The target is the abscisic acid receptor PYL12, from Pentapetalae.

Target sequence: MKGSKELQRHPKTEAMKNQYHTSQLSSNQCGSSLVQTIDAPLPLVWSIIRRFDNPQAYKLFVKSCKLRSGNGGIGSVREVMVVSGLPAATSTERLDELDDECHVMMISIIGGDHRLVNYRSTTTLHEISEEGMNGGKTEVVESYVVDVPAGNSKEDTCCFANMIIGCNLRSLARITEKMAKFHL

Starting nanobody, numbered sequentially along the chain: EVQLVESGGGLVQPGGSLRLSCAASGFTFSSTDNSWVRQAPGKGLEWIGEIYELVIATYNPSLKSLVTISRDNSKNTLYLQMNSLRAEDTATYYCTAAKEDDGGQRYKEDYWGQGTTVTVSS

The predicted pose of the binder on its target:
């Protein structure tokens, strides 16, 4: 029996993270990054995340989604209906970037009945390689920047955003890990 | 003694609906993560969905529009509601349970039922 292999990150991964997830925040903004390790192959995870017209496949707080304009490619706008129990009912969101080769997705929230002002997110996927193996685990990094108008709490705004992103990334992990487990 | 027993399978017409049940004994369903899995004839296992942490339900995206998973804790029973059934949904359906904090065992559910067979045919 071979010994356990240690997971390692490529230097190119760190360069991409610096390119996409390092933000300079103005005094009226907050932002954060969340990381989720997933025991599933990157192509499987990406196949779920990349579907701009179907965020409810993994996002727990989306009741339904319909494209308002576009065909799901860059520049498309989606209208999201939010589940009951949140301080929002709708969100209007635009796909700013979708790079299937580098696994980069950028989304702006451009409207809706919520308190997130000028919210922009960036999601990237990275393979986590064991020595001598090609793929098998995925690292998802999702970062955001959002405006915090005077009178609003940066802490409350980021706490809310982090909770939503964290729950959605955990849901993504469970779904894709189960799909990979039973694809035997 | 731990046991999972599926029931509710049978013959159904295309477009029909069916609700499968899985009764647990020897443990409490709500203390575990619960899944439905199916196996079509000559095919591998396909994960349908799960309930984890309280009542959070997640689904295989390809099946989400067709199925709903629920649990009745007073009856210690897991359910799978299937709608708009198609011939390709013909399979043996299994319920499973896994301990919620099973950090070392990713490859198996802890408990499996014997399965119940659903046939979708005219």
């Amino acid at each position: 029996m071979k010994g356990s292999k240690e997971l390692q990150r490529h230097p190119k991964t760190e360069a991409m993270k610096n390119q996409y997830h390092t933000s300079q925040l103005s005094s009226n903004q907050c932002g954060s990054s969340l990381v989720q390790t997933i025991d599933a192959p990157l192509p499987l995870v990406w196949s779920i995340i990349r579907r701009f017209d179907n965020p409810q496949a993994y996002k727990l707080f989306v009741k339904s989604c319909k494209l308002r304009s576009g065909n799901g490619g860059i520049g498309s706008v989606r209208e999201v209906m939010v589940v009951s129990g949140l301080p929002a009912a709708t969100s209007t969101e635009r796909l700013d970037e979708l790079d299937d080769e580098c696994h980069v997705m950028m989304i702006s929230i451009i409207g809706g009945d919520h308190r997130l002002v000028n919210y922009r997110s960036t999601t990237t996927l990275h393979e986590i390689s064991e020595e001598g193996m090609n793929g098998g685990k995925t690292e998802v990094v999702e970062s955001y920047v959002v405006d915090v108008p005077a009178g609003n709490s940066k802490e409350d705004t980021c706490c809310f955003a982090n909770m939503i992103i964290g729950c959605n990334l955990r849901s993504l992990a469970r779904i894709t890990e189960k799909m990979a487990k039973f694809h035997l | 003694e731990v046991q999972l027993v599926e029931s509710g399978g049978g013959l159904v017409q295309p477009g029909g609906s069916l609700r499968l049940s899985c009764a647990a004994s020897g443990f409490t369903f709500s203390s575990t993560d619960n899944s439905w899995v199916r196996q079509a004839p000559g095919k591998g296992l396909e994960w349908i969905g799960e309930i984890y942490e309280l009542v959070i339900a997640t689904y295989n995206p390809s099946l989400k529009s067709l199925v709903t998973i629920s649990r009745d804790n007073s009856k210690n029973t897991l359910y799978l509601q299937m709608n708009s059934l198609r011939a390709e949904d013909t399979a043996t359906y299994y319920c499973t349970a896994a301990k919620e904090d099973d950090g070392g065992q990713r490859y198996k559910e802890d408990y499996w039922g014997q399965g119940t067979t659903v046939t979708v045919s005219s």

All structures and binding effects here are computed predictions, and none has been tested experimentally.

## Variant 1: Thr58→Leu

Thr58, in the binder's CDR2, rests against target Ile175. With Thr58→Leu, the binder is predicted to bind the target more readily.

Leucine keeps that contact and also reaches target Arg174. Elsewhere, binder Asn60 meets target Met179, and binder Lys108 gains a backbone hydrogen bond to target Lys181. A longer, nonpolar side chain probably covers this stretch of helix better. This variant becomes the parent sequence, the base for further edits.

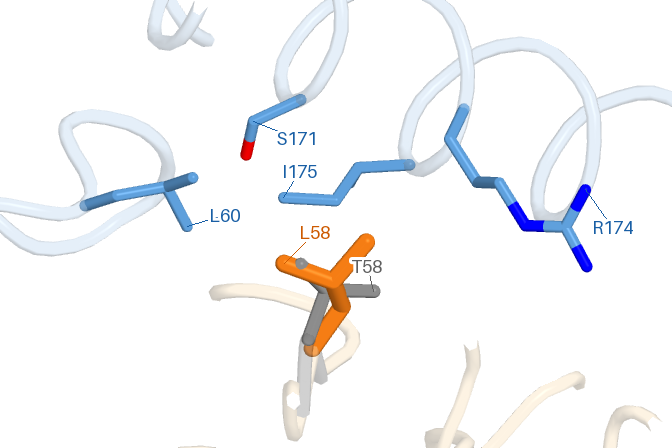
Thr58→Leu with target Leu60, Ser171, Arg174 and Ile175, showing the old side chain in gray, the new one in orange and target residues in blue. In every panel, a dashed line is a polar contact in that particular model; the text goes by what most predictions agree on, which may be fewer bonds.

## Variant 2: Gly104→Ala/Asp110→Ile

Neither of these CDR3 residues has a lasting target contact in the parent sequence. The predicted consequence for complex formation is a large loss.

Ala104 makes no stable contact, and Ile110 only grazes target Lys181. Binder Tyr107 gains a hydrogen bond to target Arg174, but binder Glu109 loses its salt bridges to target Lys178 and Lys181. Removing an acid near these lysines may be costly, though the two edits cannot be separated. Both are dropped.

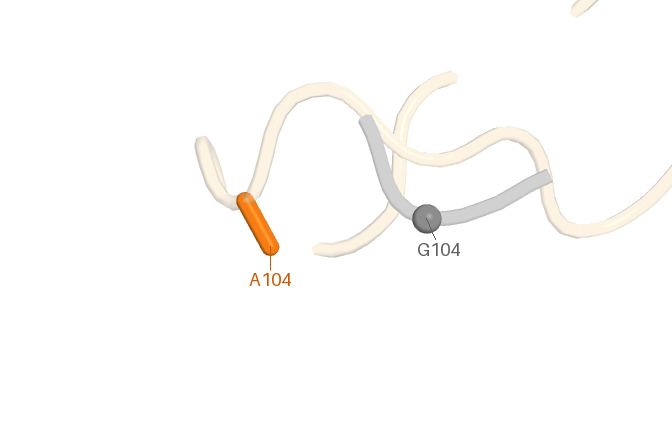
Gly104→Ala, with the old binder overlaid on the new pose and no target residue close enough to draw.

## Variant 3: Asp33→Ala/Gln105→Ala

Asp33 in CDR1 forms a salt bridge with target Arg174, while Gln105 in CDR3 brushes target Lys181. Predicted binding is enhanced when both become alanine.

Ala33 lightly touches target Arg174 and Lys178, and Ala105 skims target Asp39. Binder Asp110 gains a salt bridge to target Lys181, while binder Glu109 loses both of its bridges and binder Leu45 leaves target Phe182. The gain may come from rearranged charge pairs, but neither edit can be credited alone. Both join the parent sequence.

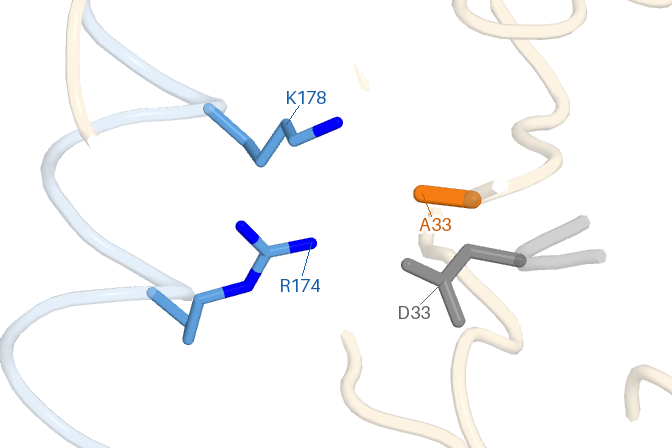
Asp33→Ala beside target Arg174 and Lys178.

## Variant 4: Ala98→Glu/Gly104→Ala

Ala98 and Gly104, both in CDR3, have no consistent contact with the target. Per the model, editing them together probably boosts affinity.

Glu98 forms salt bridges with target Arg174, Lys178 and Lys181, which line one face of a helix. Binder Ser35 now hydrogen-bonds to target Lys178, and binder Tyr107 settles against target Asp39 and bonds to its backbone, although binder Arg106 leaves target Lys181. An acid facing this basic strip is the likeliest explanation. Ala104 makes no stable contact but could influence the loop's shape. Both edits carry forward.

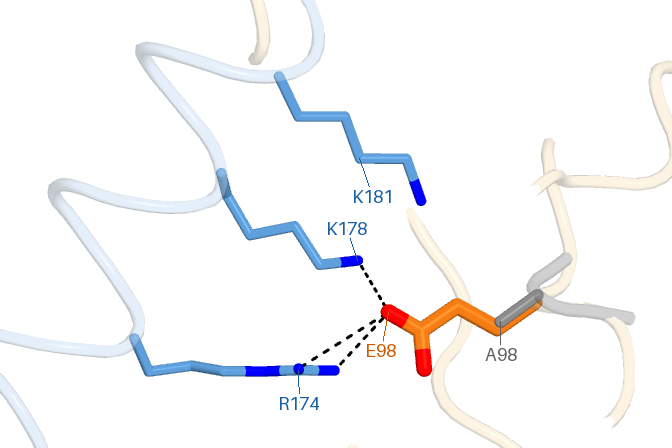
Ala98→Glu with target Arg174, Lys178 and Lys181.

## Variant 5: Lys108→Asp

Lys108 in CDR3 makes a backbone hydrogen bond to target Lys181. Lys108→Asp yields a binder expected to grip the target less firmly than the parent sequence.

Asp108 holds no lasting contact. Binder Tyr107 picks up target Phe182 but loses its hydrogen bond to target Asp39, and binder Arg106 lets go of that aspartate too. Extra negative charge does not appear to help everywhere, and here it may unsettle the loop. Lys108 stays.

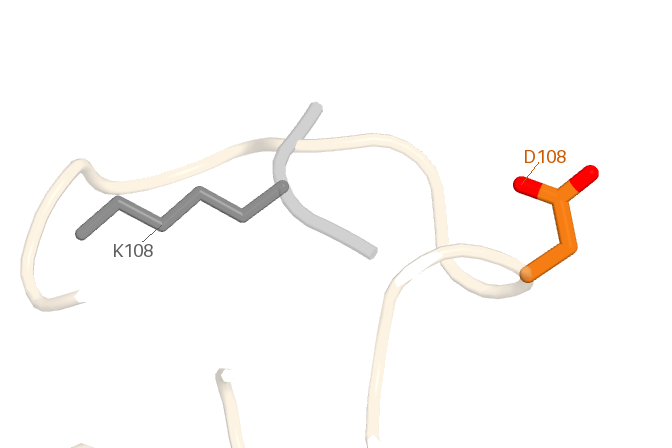
Lys108→Asp, with the old binder overlaid on the new pose and no target residue near enough to show.

## Variant 6: Tyr59→Met/Asp110→Trp

Tyr59 in CDR2 grazes target Ala57 and Ile175, and binder Asp110 pairs with target Lys181. Carrying both edits, the binder is predicted to bind far less readily.

Met59 keeps the same faint contacts. Trp110 lies against target Lys178, Lys181 and Phe182, but the salt bridge is gone, as is binder Ser35's hydrogen bond. Added surface contact may be a poor trade for these polar interactions, though the methionine's share is unknown. Neither edit is kept.

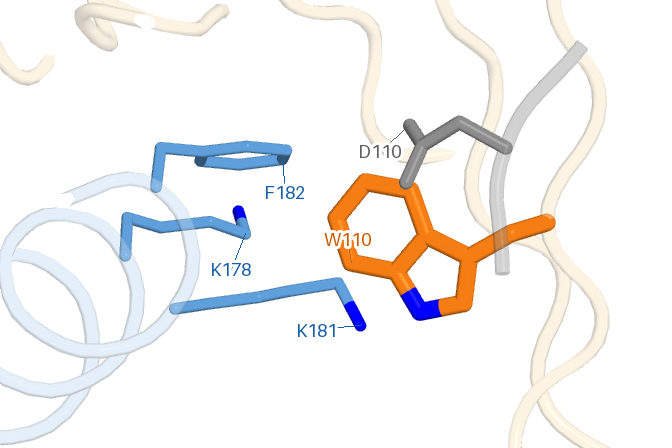
Asp110→Trp with target Lys178, Lys181 and Phe182.

## Variant 7: Glu98→Phe/Tyr107→Thr

Binder Glu98 bridges the target's basic strip, while binder Tyr107 contacts target Asp39, Ala180 and Lys181. For complex formation, the computed result of replacing both is a large loss.

Phe98 leans on target Lys178 alone, and Thr107 has no stable contact. Binder Glu100 picks up a salt bridge to target Arg174, apparently too little to compensate. Either the missing charge or the missing tyrosine ring could be responsible. The parent sequence stands.

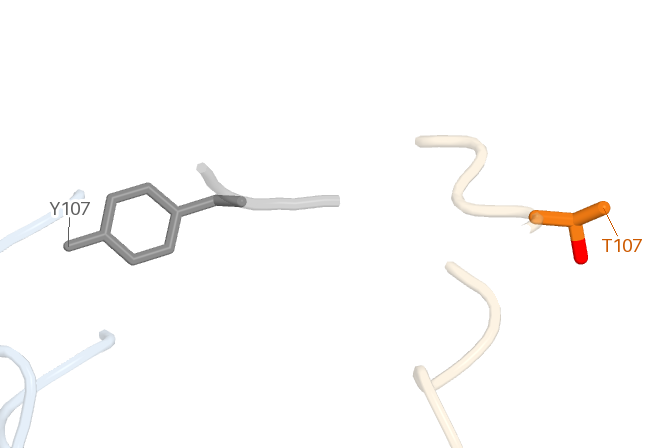
Tyr107→Thr, with the old binder overlaid on the new pose and no target residue within drawing range.

## Variant 8: Glu50→Gln

Glu50 in CDR2 lies against target Arg174 and Lys178 and forms salt bridges with both. Modeled binding is greatly diminished by Glu50→Gln.

Gln50 manages only a hydrogen bond to target Arg174. New packing appears elsewhere, but binder Ser35, Arg106 and Tyr107 lose polar contacts. Because glutamine is nearly the same shape as glutamate but neutral, the result suggests that the charge itself matters. Glu50 stays.

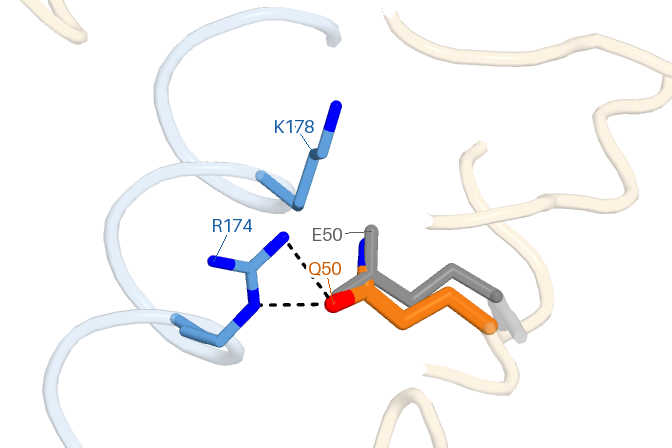
Glu50→Gln with target Arg174 and Lys178.

## Variant 9: Glu50→Asp/Tyr107→Trp

This variant shortens the binder acid that pairs with target Arg174 and Lys178, and enlarges the ring beside target Asp39, Ala180 and Lys181. According to the model, the combination probably lowers affinity.

Asp50 retains both salt bridges, but Trp107 finds no steady partner. Its neighbors Arg106 and Lys108 lose their holds on target Asp39 and Lys181, respectively. That points toward a poor fit for the larger ring, without clearing the shorter acid. Both edits are discarded.

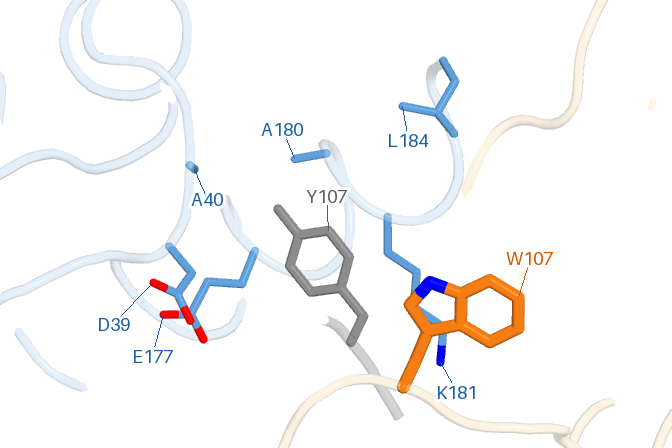
Tyr107→Trp with target Asp39, Ala40, Glu177, Ala180, Lys181 and Leu184.

## Variant 10: Leu58→Lys/Lys108→Tyr

Binder Leu58 covers target Arg174 and Ile175, and binder Lys108 has its backbone bond to target Lys181. The edits yield a binder predicted to grip far less firmly than the parent sequence.

The modeled placement is too uncertain for contacts to explain the result. On chemical grounds, a lysine may be unwelcome beside the target's positive Arg174 and nonpolar Ile175, but the tyrosine could also contribute. Neither edit carries forward.

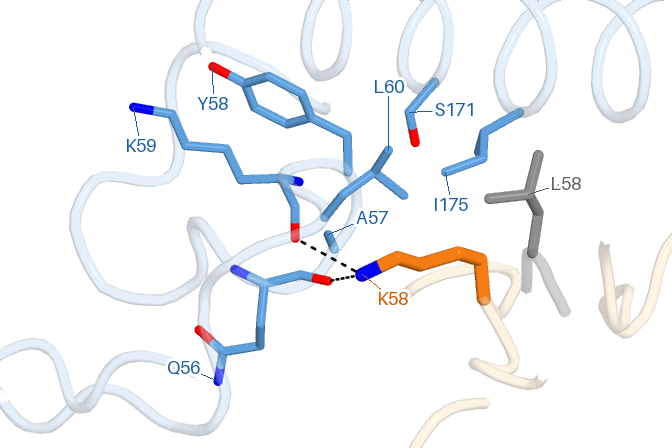
Leu58→Lys with target Gln56, Ala57, Tyr58, Lys59, Leu60, Ser171 and Ile175.

## Variant 11: Leu58→Phe/Tyr107→Pro

Binder Leu58 sits on target Arg174 and Ile175, while binder Tyr107 spans target Asp39, Ala180 and Lys181. With both replaced, the binder is expected to bind much less readily.

Phe58 keeps leucine's contacts and adds target Leu60 and Ser171. Pro107 has no lasting contact, and binder Arg106 loses target Asp39. Proline removes the aromatic ring and constrains the backbone, which may disrupt CDR3. Phenylalanine's own effect remains unknown, and the parent sequence is unchanged.

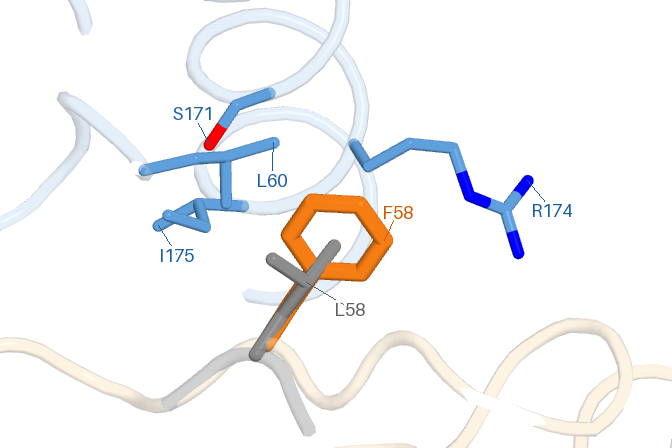
Leu58→Phe with target Leu60, Ser171, Arg174 and Ile175.

## Variant 12: Asp110→Trp

Binder Asp110, the salt-bridge partner of target Lys181, now changes alone. The predicted effect on complex formation is a large loss.

Trp110 rests on that lysine but cannot pair with its charge as an acid does. Binder Ser35 loses its hydrogen bond, and binder Glu50 loses its close packing against target Arg174 and Lys178. Tryptophan is thus costly even without Tyr59→Met, perhaps because it also disturbs the surrounding fit. Asp110 stays.

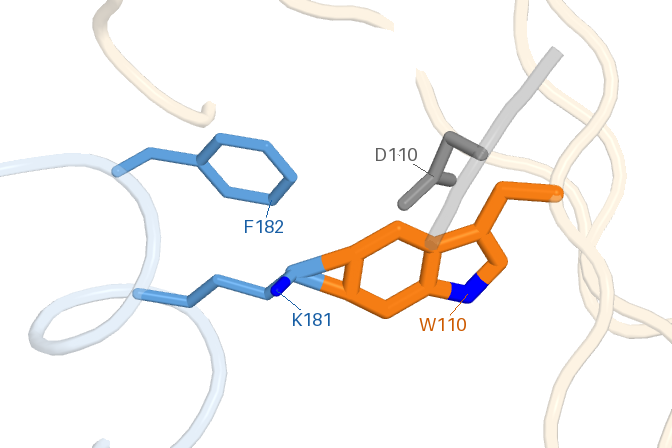
Asp110→Trp with target Lys181 and Phe182.

## Variant 13: Glu98→Leu

Here the edit replaces only binder Glu98, which pairs with target Arg174, Lys178 and Lys181. Computed binding is sharply diminished by it.

Leu98 merely brushes target Lys178, and binder Ser35, Arg106 and Tyr107 also give up contacts. This isolates the value of Glu98. Together with the phenylalanine variant, it suggests that a nonpolar side chain cannot stand in for the acid. The edit is dropped.

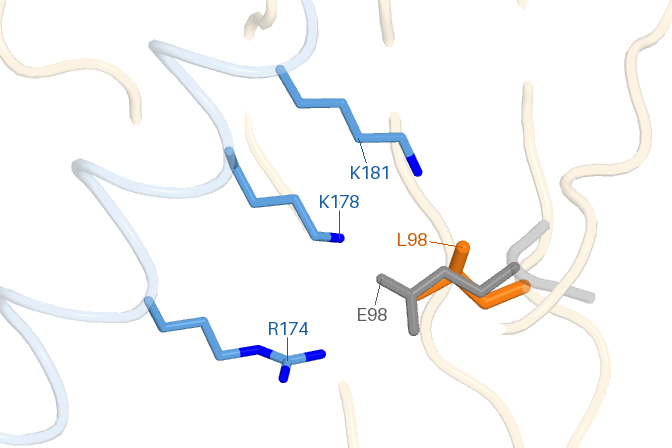
Glu98→Leu with target Arg174, Lys178 and Lys181.

## Variant 14: Asp110→Glu

This edit lengthens binder Asp110, the acid facing target Lys181, by one carbon. Per the model, it probably lowers affinity a great deal.

Glu110 keeps the salt bridge, yet binder Ser35 loses its bond to target Lys178, and binder Tyr107 comes away from target Asp39. Charge alone seems insufficient here, and the extra length may shift the loop. The parent sequence keeps its aspartate.

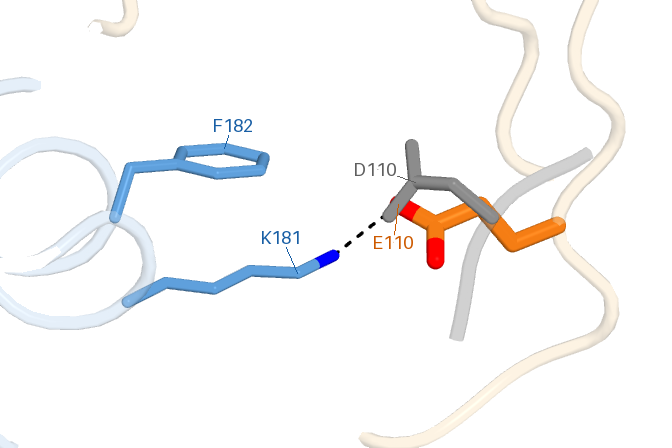
Asp110→Glu with target Lys181 and Phe182.

## Variant 15: Ala33→Asp

Binder Ala33 lightly touches target Arg174 and Lys178. Restoring the original aspartate yields a binder predicted to hold the target less firmly than the parent sequence.

The salt bridge to target Arg174 returns, but binder Ser35 loses target Lys178 and binder Arg106 loses target Asp39. With binder Glu50 and Glu98 already engaging that arginine, another acid may crowd the site with negative charge. Ala33 stays.

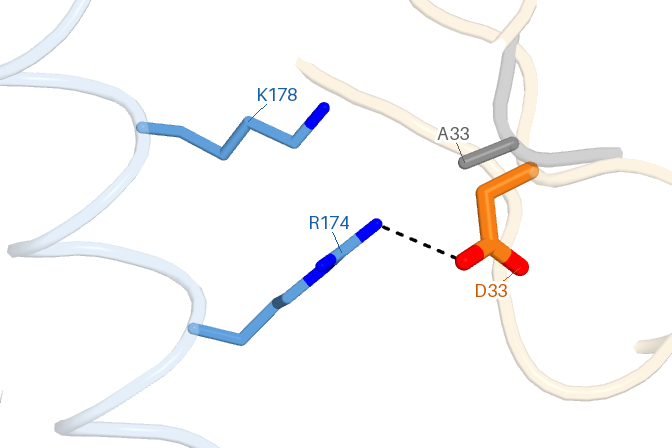
Ala33→Asp with target Arg174 and Lys178.

## Variant 16: Tyr107→Asp/Asp110→Ile

Binder Tyr107 contacts target Asp39, Ala180 and Lys181, and binder Asp110 pairs with that same lysine. The modeled consequence for complex formation is a loss.

Asp107 has no stable contact, and Ile110 rests on target Lys181 without a salt bridge. Binder Glu100 takes over from Glu98 in pairing with target Arg174. Losing both original interactions plausibly hurts, but the contacts do not explain why the penalty is milder than for the single edits at position 110. Neither edit is kept.

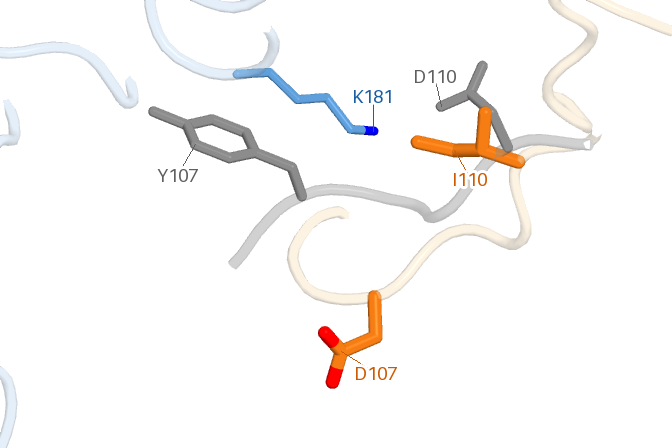
Tyr107→Asp/Asp110→Ile near target Lys181, with the old binder overlaid on the new pose.

## The best design

Variant 4 is the overall best, with far better predicted binding than the start. It carries Asp33→Ala/Thr58→Leu/Ala98→Glu/Gly104→Ala/Gln105→Ala.

Final sequence: EVQLVESGGGLVQPGGSLRLSCAASGFTFSSTANSWVRQAPGKGLEWIGEIYELVIALYNPSLKSLVTISRDNSKNTLYLQMNSLRAEDTATYYCTAEKEDDGAARYKEDYWGQGTTVTVSS

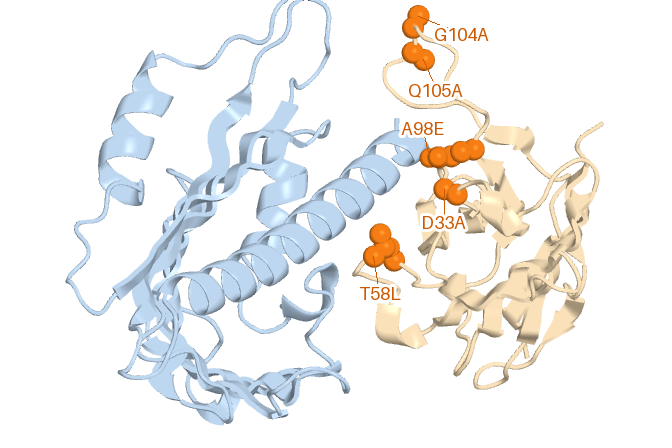
The final complex, with the target in pale blue, the binder in pale orange and side chains that differ from the start as orange spheres.

## What PYL12 wants from a binder

The predictions favor precisely placed acids facing target Arg174, Lys178 and Lys181. In the binder, that means glutamate at 50 and 98 and the shorter aspartate at 110, supported by a hydrogen bond from Ser35. At position 33, a small, neutral alanine is preferred to another acid.

They also favor nonpolar cover over target Ile175, Met179 and Phe182. Binder Leu58 improves on threonine here. Framework residues Val37, Trp47, Pro61 and Trp112 supply further packing, though no variant tests them.

In CDR3, the favored arrangement keeps Arg106 and Tyr107 against target Asp39, and Lys108's backbone bond to target Lys181. Every replacement of binder Tyr107 fares worse, although always alongside another edit.

The predictions argue against neutralizing binder positions 50 or 98, enlarging 110, or adding acids at 33 or 108. A new salt bridge or a broader contact is best judged together with what the rest of the interface gives up.